Client: The target is a gamma-glutamylcyclotransferase family protein from Nautiliaceae, possibly one domain of it. The binder is a 90-residue minibinder.
Target sequence: MTVFVYGSLKQNKKLHDFLKNAEFLGKAVTCKKYPLILSPSGWYPYLLNIPNTGFNIKGEVYKINYNLLKKLDRLEEVPFYYKRKRICVKINSKSISAWVYFYAGNKKFLVKDLIEEF
Starting design: QSVLDEIEEPDEKRMAAAMVAILEEQGITDPEFTEADFEYDEDDPNTSYLSIYLDFEGEPYLIMGQATGNRLDAELTSRAGIQSFTVELN

Structure prediction before any mutation:
């Protein structure tokens, strides 16, 4: 199974150690546009499950096993704070399906506050 | 109409039925199923995964299952914590 990460789990970010033993498959972008915004503190981003708004989000793809998926679900407080869903992402022009963690709540945003990459 | 009623894949159907039975044993009857995500393991053709999101009495739940052959291992996540189950499919 495969995960797309766009925030604190990315290389050189605060939580990357959770993926230190996972196989890095490459840098990727989402096939559809999504709104990505910073938390009020700026310490982590929210990805909103509102397709066709914002940018094709830049991130990273890792191969993971089921045990690591369960650990990531606990880290992301699924299903309460985040929900994961499989989406289309592109690595080197190749489309694959990967798990991504969407913010589970509703969040208002201004278009000027949308970012492409954290 | 439930997102589970739209399932056409036989392997997904039998996993979903077993996972719904687990929910019923826990007193979660007739919930609102909001999402179901099924995939085969890319390395083991006998292993598959199903995640089902549901709302019951105003609370969100996730039940996730791993099937290997006729063995299902499931986890139910709620605000009360995580419960694990092992059942035989069919």
């Amino acid at each position: 199974m495969t995960v797309f990460v766009y925030g604190s789990l990315k290389q050189n970010k605060k939580l990357h150690d959770f993926l230190k033993n996972a196989e890095f498959l490459g840098k990727a972008v989402t096939c559809k546009k999504y709104p990505l915004i910073l938390s009020p503190s700026g310490w982590y981003p929210y990805l909103l499950n509102i397709p066709n708004t914002g940018f094709n989000i830049k991130g990273e793809v890792y191969k993971i096993n089921y045990n690591l998926l369960k650990k990531l679900d606990r880290l992301e407080e699924v299903p309460f704070y985040y929900k994961r869903k499989r989406i289309c992402v592109k690595i080197n022009s190749k489309s694959i399906s990967a798990w991504v963690y969407f913010y589970a709540g509703n969040k208002k945003f201004l278009v000027k506050d949308l970012i492409e990459e954290f | 109409q439930s997102v589970l009623d739209e399932i056409e894949e036989p392997d997904e159907k039998r996993m979903a039925a077993a996972m719904v039975a687990i929910l019923e044993e826990q007193g979660i009857t007739d919930p609102e199923f909001t999402e179901a995500d099924f995939e085969y393991d890319e390395d083991d053709p006998n292993t598959s995964y199903l995640s089902i999101y549901l709302d019951f009495e105003g609370e969100p739940y996730l039940i996730m299952g791993q099937a290997t052959g006729n063995r299902l291992d499931a986890e139910l996540t709620s605000r009360a914590g995580i419960q694990s189950f092992t059942v035989e499919l069919n």
What does the site look like?

Consultant: It is strongly basic, with greasy patches. Target K63, K70, R74, K83, R84, K85 and R86 supply positive charge, while M1, Y66, V78, P79, F80 and W99 offer nonpolar or aromatic surface. The binder lays its strands across it, with acids E35, D37, E39, E42, D43 and E75 among the residues facing that charge. Everything discussed here, structures and outcomes alike, is computed; nothing has been measured.

Client: Round 1 is D37A/Y53R, on strands 1 and 2. What happens?

Consultant: D37A/Y53R is predicted to impair binding severely, so the starting design remains the current lead. There, D37 packs against target W99, and Y53 lies on V78, P79 and K83 while hydrogen-bonding to the backbone of R84. The variant has no reliable predicted placement, so its new contacts can't be read. A likely problem is charge: the pair removes an acid and adds a base facing a basic surface.

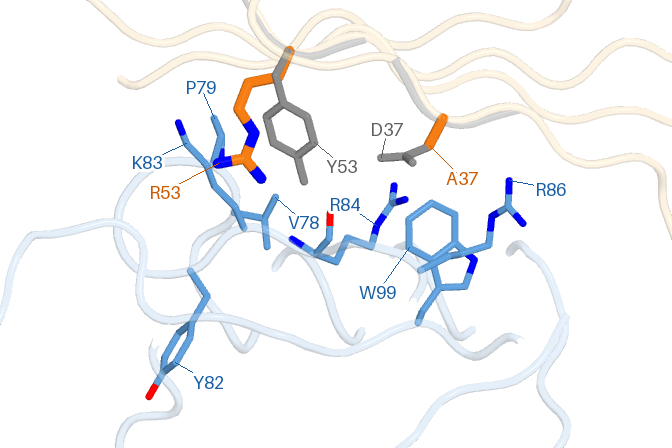
Binder replacements Y53R and D37A near target V78, P79, Y82, K83, R84, R86 and W99, with the old side chains gray, the new ones orange and the target's residues blue. Each close-up shows one of several predicted models, with close polar atoms joined by dashes; the discussion ignores those that don't recur across predictions.

Client: Round 2 takes E35I/E39D on strand 1 and Y61F/L62N on strand 3. How does it fare?

Consultant: E35I/E39D/Y61F/L62N is expected to hurt badly, and none of it is kept. E35 rests on target K85, but I35 makes no lasting contact. E39 packs on R86, forms a salt bridge with it and hydrogen-bonds to W99; D39 keeps only the salt bridge, perhaps because its side chain is shorter. Positions 61 and 62 still meet P79 much as before.

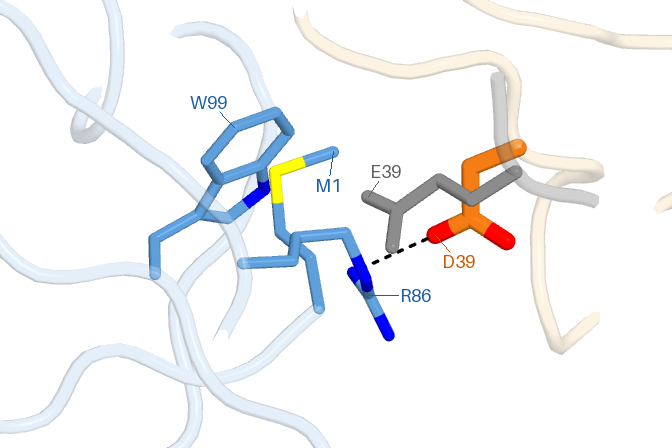
Binder replacement E39D beside target M1, R86 and W99.

Client: Round 3 is F38L/Y53A, again on strands 1 and 2. Better or worse?

Consultant: F38L/Y53A is predicted to bind worse, though less drastically than the earlier variants, and the lead is unchanged. F38 loses its backbone hydrogen bond to target R86. A53 touches none of V78, P79, K83 or R84, plausibly because alanine is too small. P60 picks up packing on P79, which evidently does not compensate.

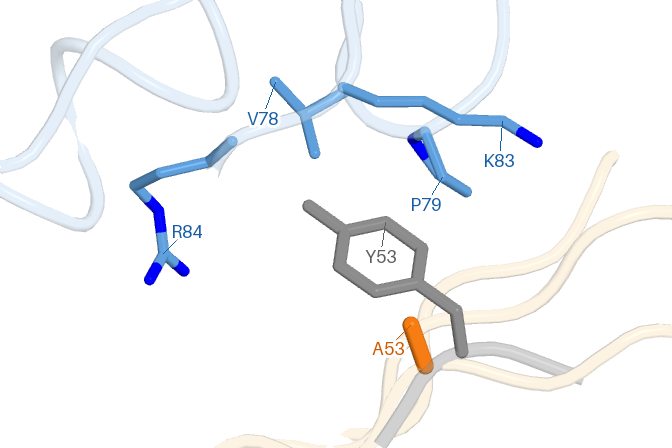
Binder replacement Y53A beside target V78, P79, K83 and R84.

Client: Round 4 is D43N in a loop and Y53F on strand 2. What is the outcome?

Consultant: D43N/Y53F is predicted to improve binding, and both replacements carry forward in the new current lead. N43 gives up a salt bridge with target K63, which E42 still holds. F53 loses the hydrogen bond to R84's backbone but packs on V78, P79, K83 and R84. The ring seems to matter more here than the hydroxyl, though the two changes share the credit. Elsewhere, D37 now also packs on R86, D55 forms a salt bridge with K83, and P60 reaches P79.

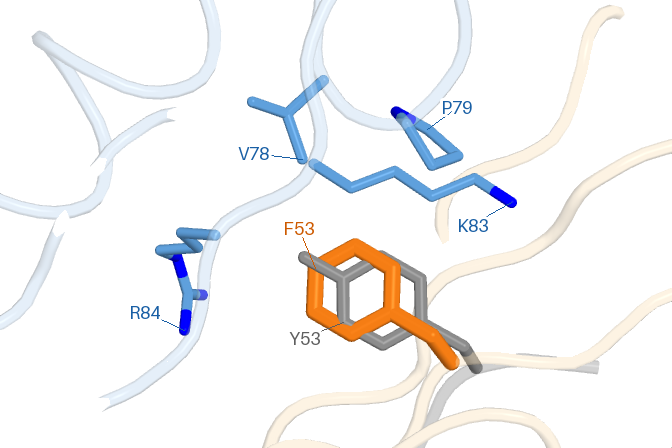
Binder replacement Y53F beside target V78, P79, K83 and R84.

Client: Round 5 combines F38N/E39A on strand 1, E42V in a loop and Y49D on strand 2. Does the lead change?

Consultant: No: F38N/E39A/E42V/Y49D is expected to reduce affinity sharply. A39 still packs on target W99 but loses M1 and the salt bridge with R86, and V42 loses its salt bridge with K63. D49 keeps Y66 but not M1. N38 gains a backbone hydrogen bond to R86. Losing two acids that pair with bases is a reasonable suspect, but the changes aren't separated.

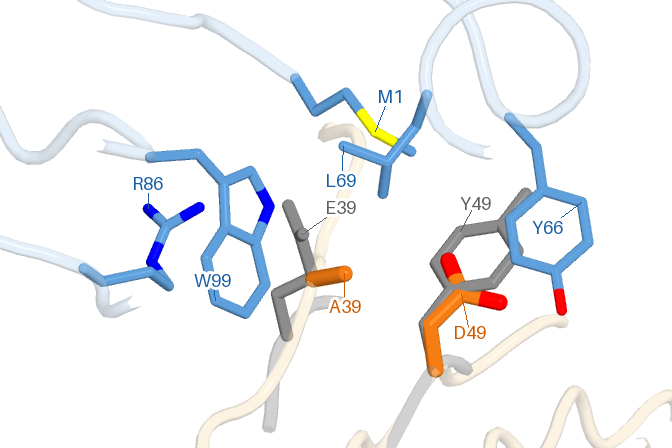
Binder replacements E39A and Y49D near target M1, Y66, L69, R86 and W99.

Client: Round 6 is D37E/E39Y/Y49H on strands 1 and 2, plus R79H in a loop. How does that go?

Consultant: D37E/E39Y/Y49H/R79H is predicted to diminish binding greatly, so the lead stays. In that lead, D37 packs on target R86 and W99, E39 pairs with R86, Y49 covers M1 and Y66, and R79 lies on F80. No dependable pose is predicted for the variant, so the cause stays open; E39Y, which removes a charge, is one candidate.

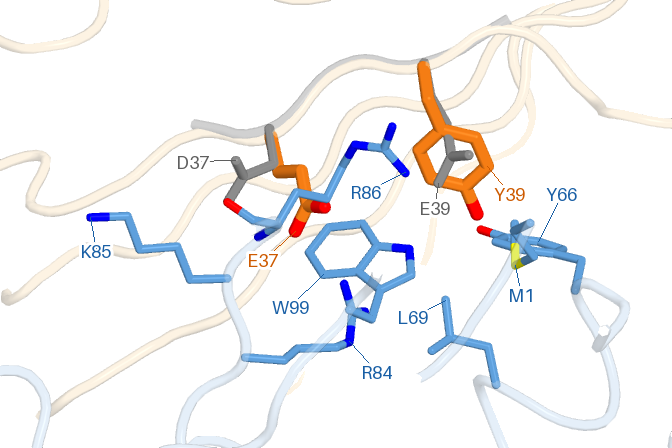
Binder replacements E39Y and D37E near target M1, Y66, L69, R84, K85, R86 and W99.

Client: Round 7 is M15L on helix 1 with F53Y on strand 2. What does restoring the tyrosine do?

Consultant: M15L/F53Y is predicted to bind worse, and F53 stays. Y53 regains the hydrogen bond to target R84's backbone but no longer packs on R84's side chain. D37 gains a salt bridge with R86, while D55 loses its own with K83. Position 15 has no steady contact either way, so the result leans toward phenylalanine at 53 without proving it.

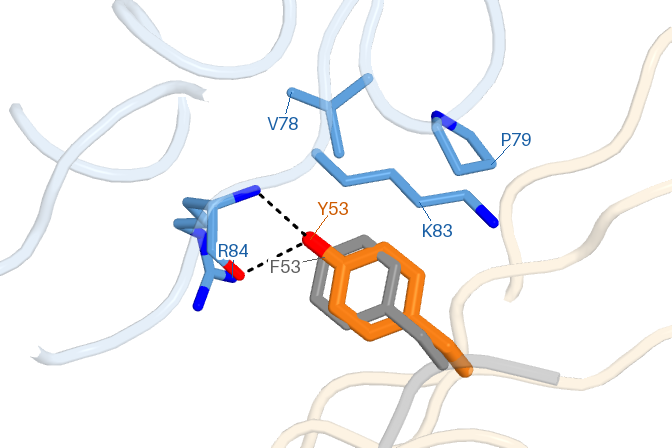
Binder replacement F53Y beside target V78, P79, K83 and R84.

Client: Round 8 spreads out: D37E, D55N, M64Q and R79Q, on three strands and a loop. Helpful?

Consultant: D37E/D55N/M64Q/R79Q is expected to hurt, so it is set aside. E37 still packs on target R86 and W99, and Q79 still rests on F80. N55, being uncharged, cannot keep the salt bridge with K83. Q64 trades packing on Y66 and K70 for a hydrogen bond to R84, and E35 gains a salt bridge with K85. These mixed contacts don't settle which change costs most.

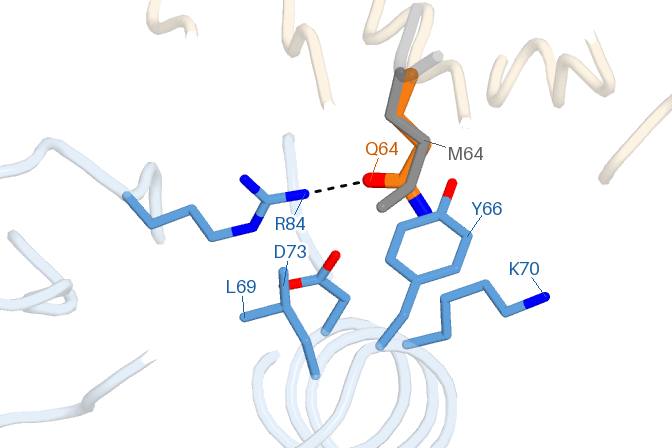
Binder replacement M64Q near target Y66, L69, K70, D73 and R84.

Client: Round 9 is F38Q/E39S on strand 1, E42Q in a loop and G65R on strand 3. And this one?

Consultant: F38Q/E39S/E42Q/G65R is predicted to impair binding heavily; the lead holds. It replaces E39 and E42, which pair with target R86 and K63, and puts arginine where G65 only grazes Y66. The variant's placement is too uncertain to read, but the net shift toward positive charge probably suits this basic site poorly.

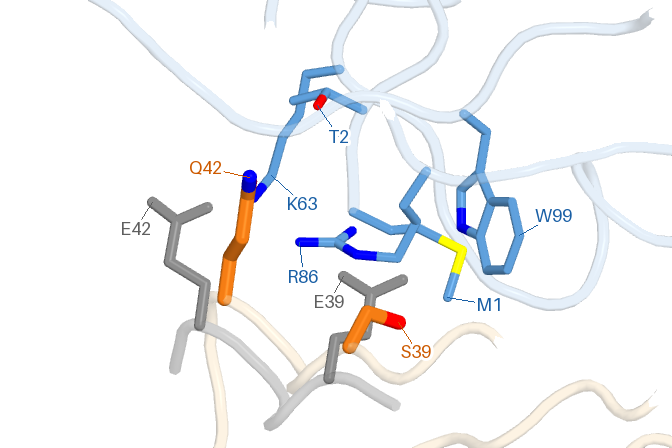
Binder replacements E39S and E42Q near target M1, T2, K63, R86 and W99.

Client: Round 10 has just Y49E on strand 2 and R79M in a loop. What do they do?

Consultant: Y49E/R79M is expected to reduce affinity by a wide margin, and neither is adopted. Y49 packs on target M1 and Y66, and R79 on F80. With no reliable pose for the variant, the contacts can't explain the drop. Glutamate lacks the aromatic ring that Y49 offers, which may contribute.

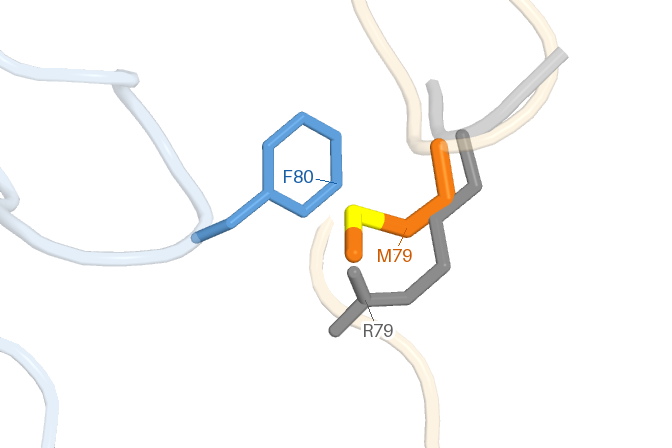
Binder replacement R79M beside target F80.

Client: Round 11 is E35A, D55Y, R79K and I82L, mostly on strands. Where does it land?

Consultant: E35A/D55Y/R79K/I82L is predicted to bind far worse, leaving the lead alone. E35 packs on target K85 and D55 pairs with K83, so two acids facing lysines disappear, a plausible cost. R79K and I82L are milder swaps, near F80 and R74. The new pose is again unreliable, so blame can't be divided.

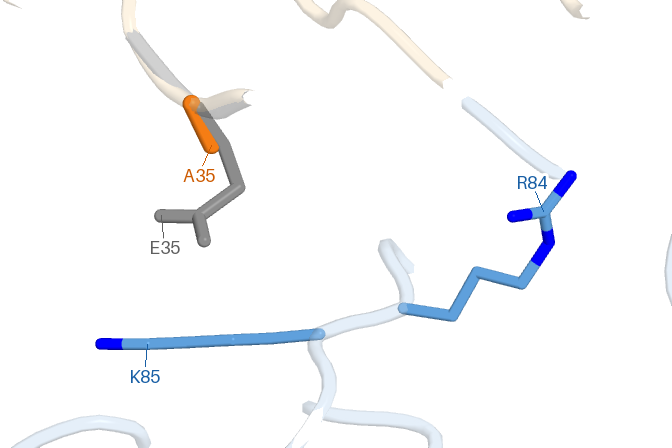
Binder replacement E35A beside target R84 and K85.

Client: Round 12 is F38H/E39Y on strand 1, F53W on strand 2 and L62M on strand 3. Does a larger ring at 53 work?

Consultant: Not in this company: F38H/E39Y/F53W/L62M is predicted to diminish binding strongly. W53 leaves target V78 and P79 and packs on K83, R84 and W99. M62 covers V78 and P79. Y39 still packs on M1 and R86 but, without a charge, cannot keep the salt bridge. D37 gains one with R86, while D55 loses its own. The lead is unchanged.

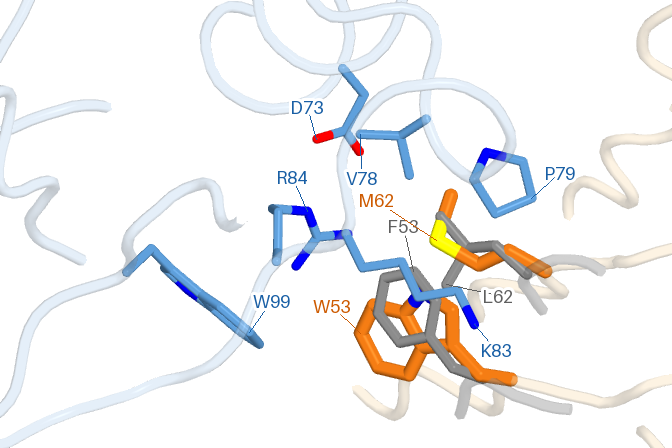
Binder replacements F53W and L62M near target D73, V78, P79, K83, R84 and W99.

Client: Round 13 is E35L/D37G on strand 1, E42Y in a loop and Q66Y on strand 3. Result?

Consultant: E35L/D37G/E42Y/Q66Y is expected to hurt severely, so nothing carries over. Three acids vanish from positions facing target K85, R86 and K63, which likely weakens the charge match. Q66 packs on Y66 in the lead, but the variant has no trustworthy pose to show what Y66 of the binder does.

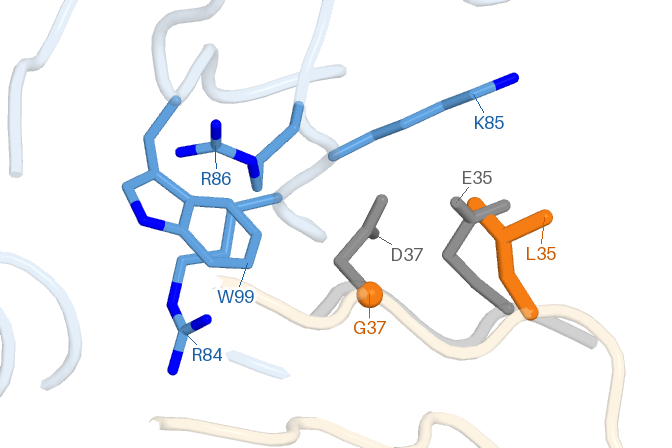
Binder replacements D37G and E35L near target R84, K85, R86 and W99.

Client: Round 14 is Y61F/Q66L, both on strand 3. Any movement?

Consultant: Y61F/Q66L is predicted to leave binding about the same, so the lead is kept. L66 still packs on target Y66, and F61 grazes P79 just as Y61 does. E75 loses its packing on K70, with no clear penalty. Both positions appear tolerant of these swaps.

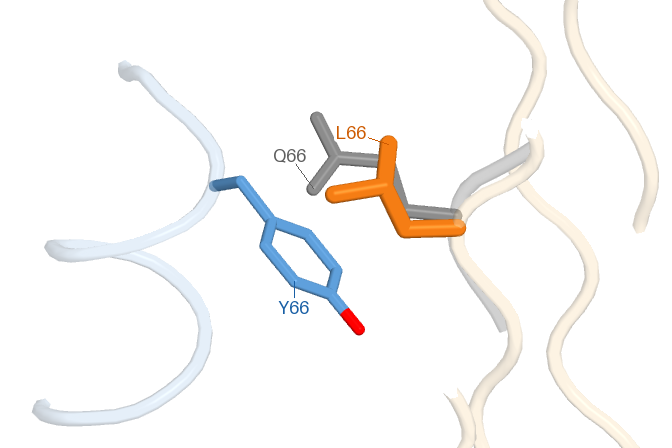
Binder replacement Q66L beside target Y66.

Client: Round 15 is E35D, S51T, M64T and S84A, one on each of strands 1, 2, 3 and 5. What changes?

Consultant: E35D/S51T/M64T/S84A is predicted to boost binding, and all four join D43N and Y53F in the new current lead. D35 forms a salt bridge with target K85, where E35 only packs. T51 keeps the hydrogen bond to R84 and adds packing on W99, perhaps through its extra methyl. T64 swaps packing on Y66 and K70 for a hydrogen bond to Y66. D37 gains a salt bridge with R86, while D55 loses the one with K83. Position 84 has no steady contact, and the credit can't be split.

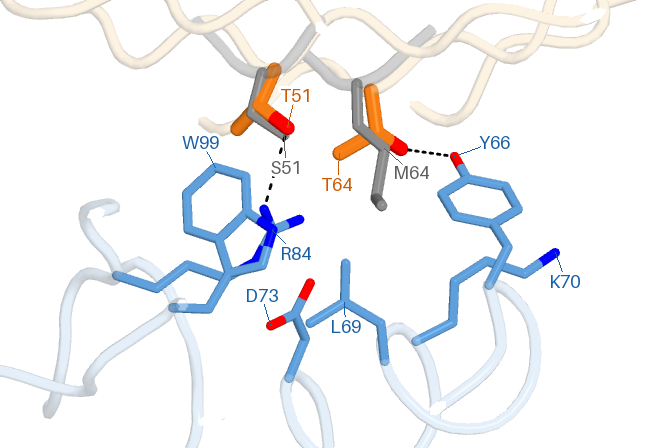
Binder replacements M64T and S51T near target Y66, L69, K70, D73, R84 and W99.

Client: Round 16 is F38H on strand 1 and L62F on strand 3. Does it shift anything?

Consultant: F38H/L62F is expected to make little difference, so the lead stands. H38 keeps the backbone hydrogen bond to target R86. F62, a larger side chain, spreads from P79 onto D73, V78 and R84, while T77 loses F80. The contacts don't explain why the wider reach brings no clear gain.

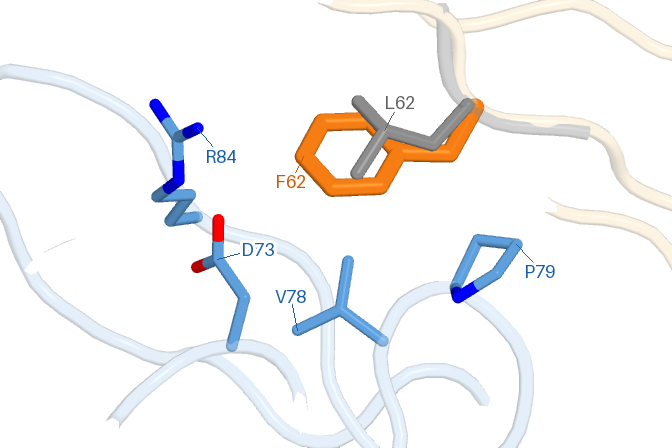
Binder replacement L62F near target D73, V78, P79 and R84.

Client: Round 17 is D35Y on strand 1, Y49F on strand 2 and P60L/T64F on strand 3. How does it come out?

Consultant: D35Y/Y49F/P60L/T64F is predicted to impair binding severely, and the lead is retained. The binder shifts on the target. Y35 loses the salt bridge with K85 and only brushes K14, while F49, L60 and F64 find no steady contact. Loss of the acid at 35 may contribute, but the shift prevents assigning blame.

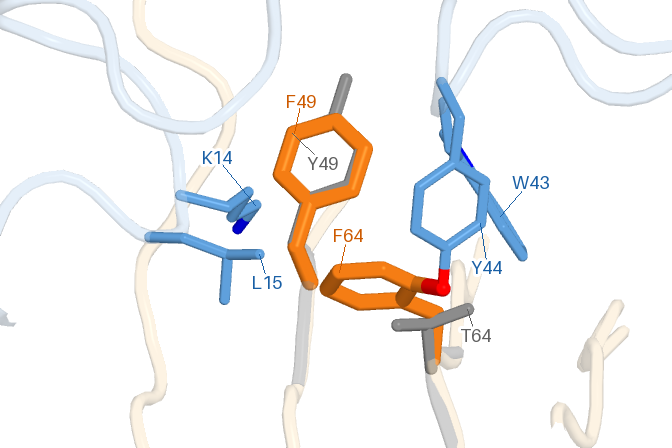
Binder replacements T64F and Y49F near target K14, L15, W43 and Y44.

Client: Which design finishes as the overall best?

Consultant: The round 15 design, which carries E35D, D43N, S51T, Y53F, M64T and S84A. It is predicted to bind far better than the start.
Final design: QSVLDEIEEPDEKRMAAAMVAILEEQGITDPEFTDADFEYDENDPNTSYLTIFLDFEGEPYLITGQATGNRLDAELTSRAGIQAFTVELN

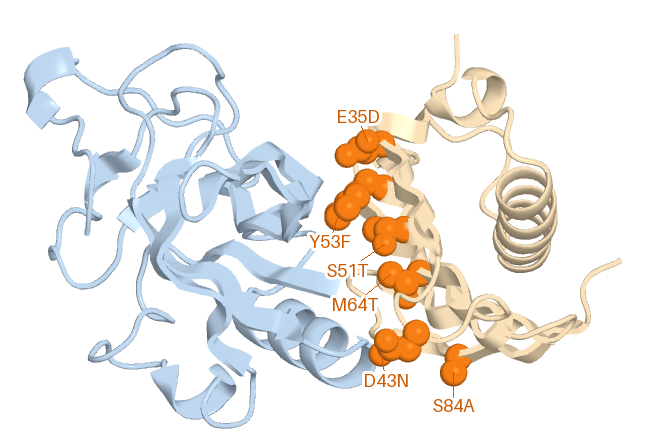
The whole final complex, target pale blue and binder pale orange, with side chains that differ from the start as orange spheres.

Client: So what does this target want from a binder?

Consultant: The predictions favor acids on strand 1 and the loop after it: D35 for target K85, D37 and E39 for R86, and E42 for K63. Every uncharged replacement tried at these positions sits in a losing variant, though always in company. Acid length may matter too: E39D and D37E appear only in losing sets, while E35D belongs to a winning one. Not every charge is essential, since D43N is part of an improvement.

At 53, the predictions favor phenylalanine over V78, P79, K83 and R84; arginine, alanine, tryptophan and a return to tyrosine all sit in losing sets. Y49 suits M1 and Y66, and no replacement there succeeds. Threonine fits at 51 and 64, by R84 and Y66, while P60 and L62 cover P79, with phenylalanine tolerated at 62. R79 is best left on F80.

What to avoid, then, is stripping acids from strand 1, adding positive charge towards this basic surface, or giving up the ring at 53. Because most replacements arrive together, these are leanings to test one at a time.